Antibody Fv variants against a bacterial VOC domain-containing protein

Target, a VOC domain-containing protein from bacteria: MRMKLRNVLIVVKDIEKSKQFYHDLFGLDMVLDNDGNMILTEGLVLQEEKIWREFLQKEIIPENHSCELYFEERDIEAFVQKLERLYPSVKYVNRLMTHSWGQKVIRFYDLDGNLIEVGTPM

Starting Fv: VH: QITLKESGPTLVKPTQTLTLTCTFSGFSLNTPLIRVSWIRQPPGKALEWLASINKRDKERNNPSLKSRLTVTKDTSKNQVVLTMTNMDPVDTATYYCAREKRGLTSPFFTDIWGQGTLVTVSS VL: DIQMTQSPSSLSTSVGDRVTITCRASQDIYGNLAWYQQKPGKAPKLLIYAASTLESGVASRFSGSGSGTDFTFTISSLQPEDVATYFCQQYYTNYHTFGQGTKLEIK

This is the structural model for those sequences.
Amino acid sequence: MRMKLRNVLIVVKDIEKSKQFYHDLFGLDMVLDNDGNMILTEGLVLQEEKIWREFLQKEIIPENHSCELYFEERDIEAFVQKLERLYPSVKYVNRLMTHSWGQKVIRFYDLDGNLIEVGTPM
Amino acid sequence: QITLKESGPTLVKPTQTLTLTCTFSGFSLNTPLIRVSWIRQPPGKALEWLASINKRDKERNNPSLKSRLTVTKDTSKNQVVLTMTNMDPVDTATYYCAREKRGLTSPFFTDIWGQGTLVTVSS
Amino acid sequence: DIQMTQSPSSLSTSVGDRVTITCRASQDIYGNLAWYQQKPGKAPKLLIYAASTLESGVASRFSGSGSGTDFTFTISSLQPEDVATYFCQQYYTNYHTFGQGTKLEIK
Repeated sequence: MRMKLRNVLIVVKDIEKSKQFYHDLFGLDMVLDNDGNMILTEGLVLQEEKIWREFLQKEIIPENHSCELYFEERDIEAFVQKLERLYPSVKYVNRLMTHSWGQKVIRFYDLDGNLIEVGTPM
Repeated sequence: QITLKESGPTLVKPTQTLTLTCTFSGFSLNTPLIRVSWIRQPPGKALEWLASINKRDKERNNPSLKSRLTVTKDTSKNQVVLTMTNMDPVDTATYYCAREKRGLTSPFFTDIWGQGTLVTVSS
Repeated sequence: DIQMTQSPSSLSTSVGDRVTITCRASQDIYGNLAWYQQKPGKAPKLLIYAASTLESGVASRFSGSGSGTDFTFTISSLQPEDVATYFCQQYYTNYHTFGQGTKLEIK
């Protein structure tokens, strides 16, 4: 029997602001609010940093580039306009670019330094 | 030892407001991993979860009863209070106070129950 | 709203017998299921959480299994003190729901 990837957890400082961020940009909605741990649609989990730091007893390292969240967007130019309108202070890894094979991609951080990539369908 | 005890009236007339107090000992609402909840059981029927509250006064309420329920707390007295308006004979039930806990990445489940108090709604 | 269908509604069996009670959720709750025991005139007592994890101090004859929508509670060898009503509870959503209960009696 095959294991199922149930959730991907990211650490955030302000869970309500991050809920709004992922809703605004990606249309994710709250499934369950667990008092400092929040399950969104698509299996994304927001975990309050204070609780997580206390549990792990480890440093939380923003912008570490050990993983990324990837989202697919057909109209990536409209997405970039929305991103810049709603979150003008967002920090980019790369602005919108086109790969030699034709795929358009943009890379930036969420509110807490978690890496996001948005790309056109392949 | 962890205990929860329900107190309040055992007889309420239709349309009146029920107020029940849960007094608990052996723990406090001092962490986001704990909630205090209310659950009822009408005679011969299934248990029905009503509401819960956490240390930051964040309520969760059964949506079918949301307009009738309020949960408040007094942390200094280790008390949680359920208020339920417009009581009706169908609300006759045993009312339980309970503790809920969660793990770091899991949802809340009920781990400790009070003894319950029977509330009868009749004229 | 997640409906929990528990079966059987009552069960009468002999000391030493294996007892099996089932719970079905109307949608995927993954492993977010608890089992409770309520003896007459007493408060409910948690036996099992996370579908299969035994609460501290609970006798090893009790066990749980399942995931997704289908869950099973087992008493490996029924004892006289196990006469009670048993409930399942889903806690995947903010609004927990319970099974109707199974009344367990000894012949």

The target site has a polar loop (D33 to G36), a helical face (I51, W52, F55) and nearby strand residues, including V31, L32, N37 and E48. Antibody residues are marked HC (heavy chain) or LC (light chain) and numbered sequentially along each chain. Initially, HC R35, N54, K58, R60, R102 and F108 meet the polar loop, while HC P32, L104 and T105 lie against the helical face. All structures and binding effects here are computed, not measured. Each variant is built on and compared with the parent, the best design up to that point.

1. HC P32W+N54K+R102N. In the parent, HC P32 rests on target I51, HC N54 hydrogen bonds to target D35, and HC R102 bonds to the backbone of target N34 and D35. Predicted binding is weaker, and the parent stays. The variant cannot be placed reliably on the target, so its contacts offer no explanation.

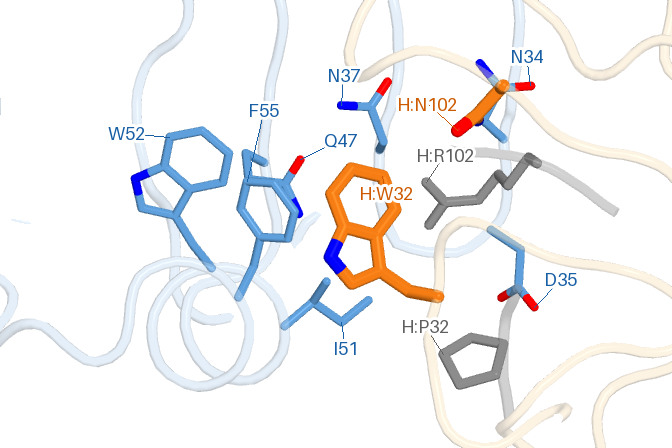
HC R102N and P32W near target N34, D35 and I51, with old side chains gray, new ones orange and target residues blue. Here and below, any dashes link polar atoms that lie close in one sampled model; the text goes by what most predictions agree on, which may be fewer bonds.

2. HC K55F+L104F+T105S. HC K55 has no stable contact, HC L104 lies against target W52 and F55, and HC T105 touches target W52. The set is predicted to strengthen binding and becomes the parent. HC F104 keeps both aromatic neighbours and adds a backbone hydrogen bond to target N37. HC S105 meets target N7, while HC F55 only grazes target D35 and I51. Elsewhere, HC R60 takes over the salt bridge to target D33 from HC K58, the HC S106 backbone bonds to target N34, and LC Y30 leaves target R6. A ring at HC 104 plausibly suits the aromatic face, though no substitution is tested alone.

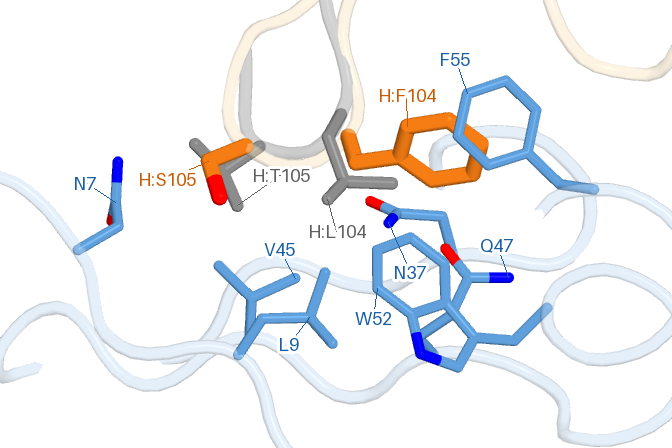
HC L104F+T105S near target N7, N37, W52 and F55, with the old binder laid onto the new pose.

3. HC T31D. The threonine, in CDR-H1, makes no lasting contact with the target. The substitution is predicted to be advantageous and is carried forward. The aspartate also stays clear of the target, although HC F55 now settles against target D35. The contacts give no direct reason for the gain.

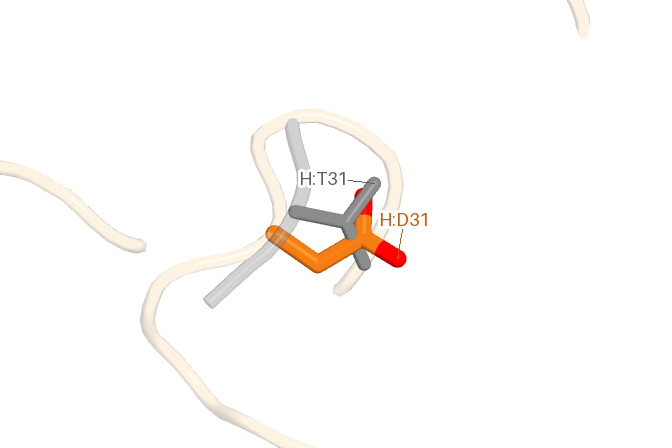
HC T31D, with no target residue close enough to draw.

4. HC S105F with LC Y30D+E55Q. HC S105 touches target N7, and neither LC residue has a steady partner. Predicted binding is stronger, making this variant the parent. HC F105 covers target N7, L9 and V45, LC D30 forms a salt bridge with target R6, and LC Q55 remains out of contact. Burial of a hydrophobic patch and the new charge pair could each contribute.

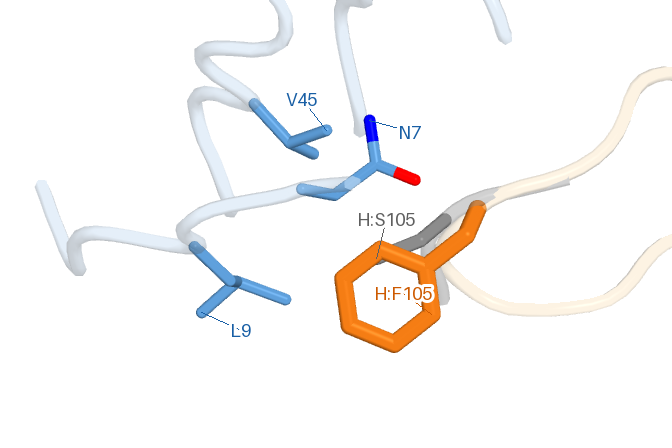
HC S105F beside target N7, L9 and V45.

5. HC L33F+R60G+F104R. HC L33 has no regular partner, HC R60 forms salt bridges with target D33 and D35, and HC F104 sits against target Q47, W52 and F55. The combination is predicted to be severely damaging and is dropped. HC F33 reaches target F55, but HC G60 loses the arginine's contacts, and HC R104 no longer touches target Q47. Removing a cation from the acidic loop and placing one on the aromatic face may both be costly, even though HC K58 pairs with target D33 again.

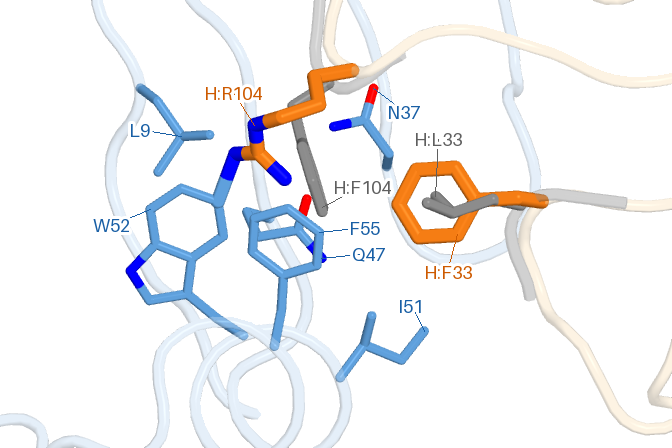
HC F104R and L33F near target Q47, W52 and F55.

6. HC F105L. The phenylalanine lies across target N7, L9 and V45. Leucine is predicted to weaken binding, so phenylalanine stays. The smaller side chain touches the same residues, which suggests that hydrophobicity is only part of the requirement: a broad, flat ring probably covers this patch more fully.

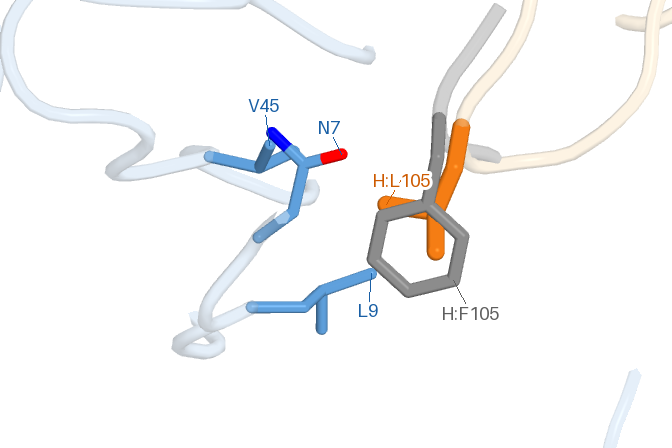
HC F105L beside target N7, L9 and V45.

7. HC N30S. This CDR-H1 asparagine has no persistent target contact. The substitution is predicted to be tolerated, with binding essentially unchanged, and the parent is retained. Serine finds no partner either, as fits a position outside the interface.

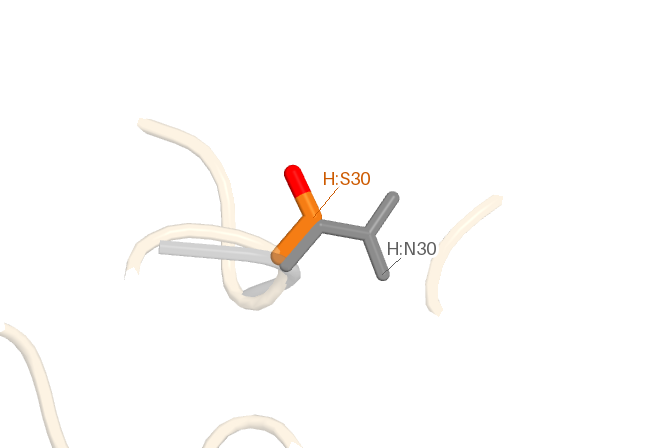
HC N30S, with no target residue near enough to show.

8. HC R35Q+F105R with LC D30Y. HC R35 pairs with target D35, HC F105 covers target N7, L9 and V45, and LC D30 pairs with target R6. Predicted binding is much weaker, and nothing is kept. Both charge pairs disappear, as does the one between HC R60 and target D35. HC R105 hydrogen bonds to target N7 but loses target V45. The likely cost is a mix of lost salt bridges and a charge placed on a nonpolar patch.

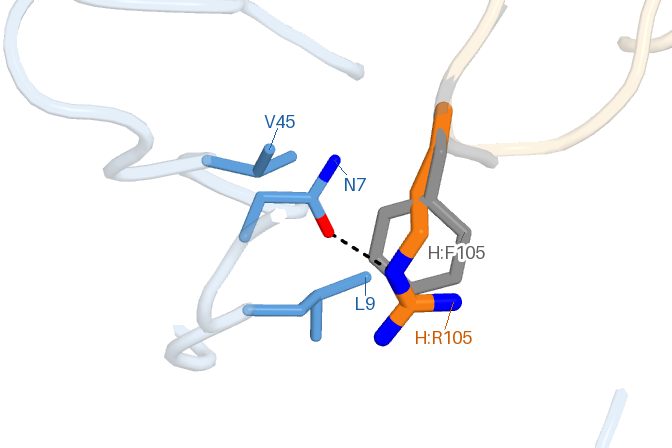
HC F105R beside target N7, L9 and V45.

9. HC R60H+F104V with LC N94R. HC R60 engages target D33 and D35, and HC F104 contacts target Q47, W52 and F55. LC N94 touches target L32 and bonds to the backbone of target D33. Together the substitutions are predicted to be damaging, so the parent stands. HC H60 only brushes target D35, HC V104 falls short of target Q47, and LC R94 holds no stable contact. Each position gives something up, and any of them could account for the decline.

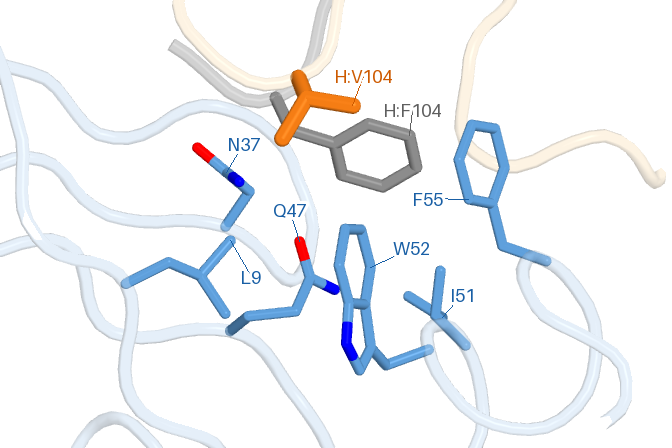
HC F104V near target N37, Q47, W52 and F55.

10. HC R35Y+R60N with LC Y92H. Both arginines pair with target D35, and HC R60 also with target D33, while LC Y92 skims target V31 and L32. This variant is predicted to weaken binding and is set aside. HC Y35 makes only marginal contact with target D35, HC N60 disengages, and LC H92 stays at the edge of target L32. HC R56 picks up a salt bridge to target D35, apparently too little to replace those lost.

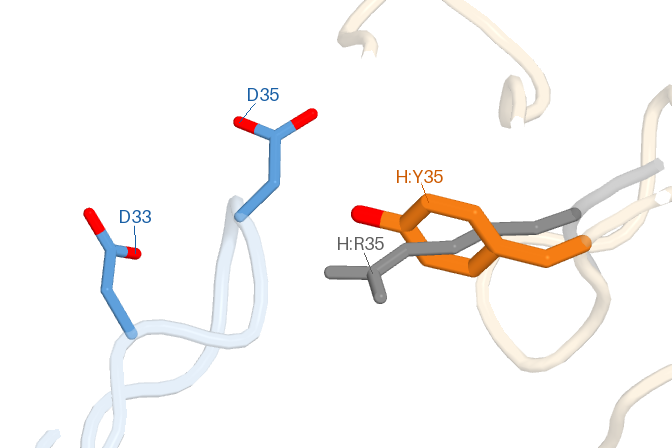
HC R35Y near target D33 and D35.

11. HC R35K+R102K+F105M. HC R35 pairs with target D35, HC R102 bonds to the backbone of target N34 and D35, and HC F105 rests on target N7, L9 and V45. Predicted binding is far weaker, and the parent is unchanged. The pose shifts: HC K35 keeps its salt bridge, but HC K102 moves to target I51 and F55, HC M105 lies on target L9 and W52, and HC N54 releases target D35. Conserving charge is evidently insufficient here, perhaps because lysine cannot reproduce the hydrogen bonding of arginine's planar guanidinium group.

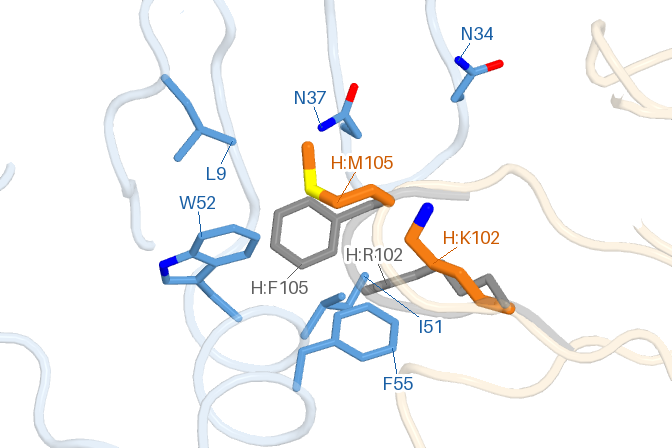
HC R102K+F105M near target L9, N34, I51, W52 and F55, with the old binder laid onto the new pose.

12. HC F55N+R102Q with LC T93Q. HC F55 leans on target D35, HC R102 holds the backbone of target N34 and D35, and LC T93 lightly contacts target L32. The set is predicted to weaken binding greatly and is not adopted. HC N55 loses contact, and HC Q102 touches target N34 without the backbone bonds. LC Q93 gains a bond to the backbone of target V31, and HC K58 pairs with target D33 and D35, while HC R60 lets go of target D33. The new polar contacts seem a poor exchange for the parent's hold on the loop.

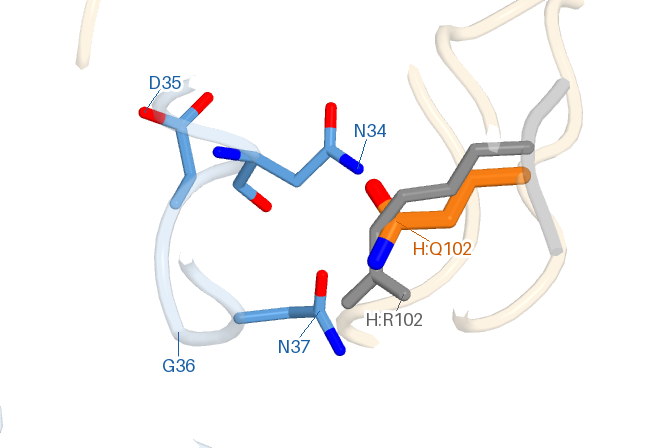
HC R102Q beside target N34, D35, G36 and N37.

13. HC P32I+F104L+S106G. HC P32 touches target I51, HC F104 meets target Q47, W52 and F55, and the HC S106 backbone bonds to target N34. These substitutions are predicted to be highly damaging, and the parent remains. Apart from HC L104 missing target Q47, the contacts persist, so they hardly explain so large an effect. Removing a proline and adding a glycine may make the binding loops more flexible and costlier to order.

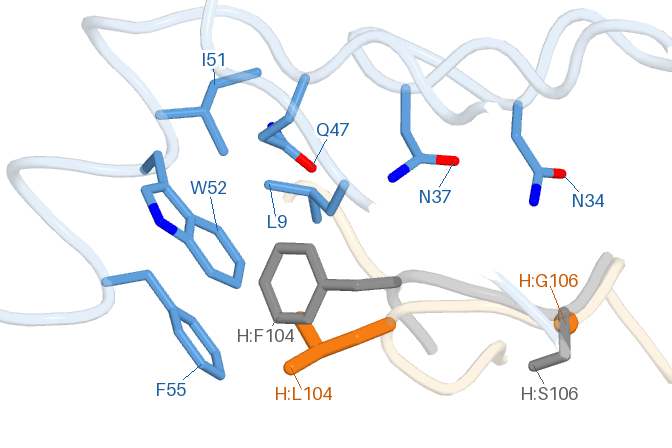
HC F104L+S106G near target N34, N37, Q47, W52 and F55.

14. HC R35Y+R56H+F104H. HC R35 and R56 form salt bridges with target D35 and E48 respectively, and HC F104 occupies the aromatic face. Predicted binding is much weaker, so the variant is discarded. No dependable pose emerges. Loss of the charge pairs and a more polar ring at HC 104 are possible causes, inferred from chemistry alone.

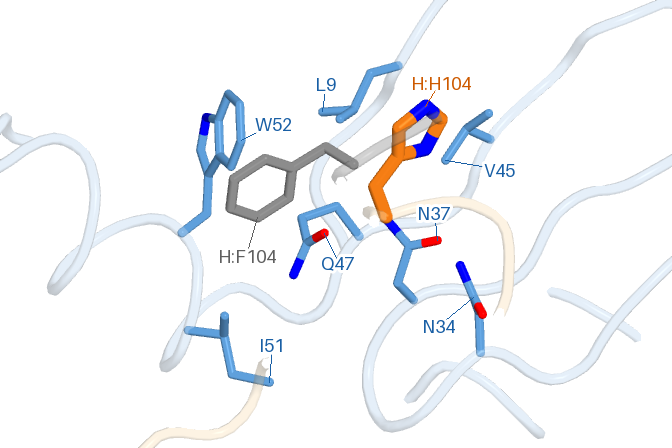
HC F104H near target N37, Q47 and W52, with the variant laid onto the parent's pose.

15. HC R102N+F104W+F108N. HC R102 and F108 both engage target N34 and D35, while HC F104 lies against target Q47, W52 and F55. The combination is predicted to be damaging and is not carried forward. HC W104 keeps those neighbours and adds target I51, but both asparagines scarcely reach target N34. HC R35 also loses its salt bridge to target D35, which HC R56 takes up. A looser hold on the polar loop probably outweighs anything the larger ring offers, and the effect of tryptophan alone is unknown.

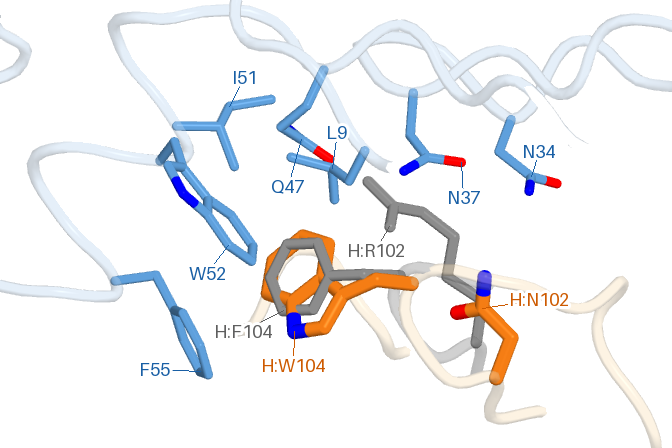
HC F104W and R102N near target N34, Q47, I51, W52 and F55.

The best design overall is variant 4, which carries HC T31D+K55F+L104F+T105F and LC Y30D+E55Q relative to the start. Its predicted binding is far stronger than that of the starting Fv, and its interface is modelled with confidence.

Final Fv: VH: QITLKESGPTLVKPTQTLTLTCTFSGFSLNDPLIRVSWIRQPPGKALEWLASINFRDKERNNPSLKSRLTVTKDTSKNQVVLTMTNMDPVDTATYYCAREKRGFFSPFFTDIWGQGTLVTVSS VL: DIQMTQSPSSLSTSVGDRVTITCRASQDIDGNLAWYQQKPGKAPKLLIYAASTLQSGVASRFSGSGSGTDFTFTISSLQPEDVATYFCQQYYTNYHTFGQGTKLEIK

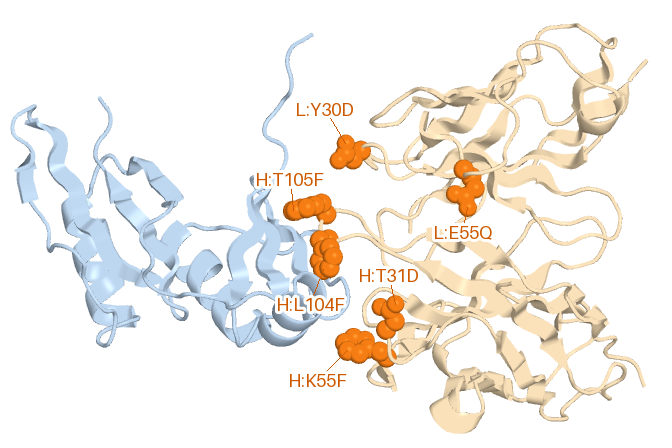
The whole final complex, with the target pale blue, the binder pale orange and side chains that differ from the start as orange spheres.

Against this target, the predictions favor arginines around the acidic loop. HC R35 and R60 supply salt bridges to target D35, HC R60 also pairs with target D33, and HC R102 bonds to the loop backbone, supported by HC N54, F55 and F108. Every variant that replaces one of these arginines has weaker predicted binding, although each carries other substitutions too.

The predictions also favor aromatic side chains in CDR-H3: phenylalanine at HC 104 against target Q47, W52 and F55, and at HC 105 over target N7, L9 and V45. The evidence is cleanest at HC 105, where leucine alone is predicted to be damaging. Around these, the favored design pairs HC R56 with target E48 and LC D30 with target R6, rests LC N94 on target L32, and has aspartate at HC 31, whose predicted benefit comes without direct contact.

The changes to avoid, on the evidence of combined substitutions, are shortening or neutralizing the loop-binding arginines, placing charged or smaller side chains at HC 104 and 105, and possibly loosening the loops at HC P32 and S106.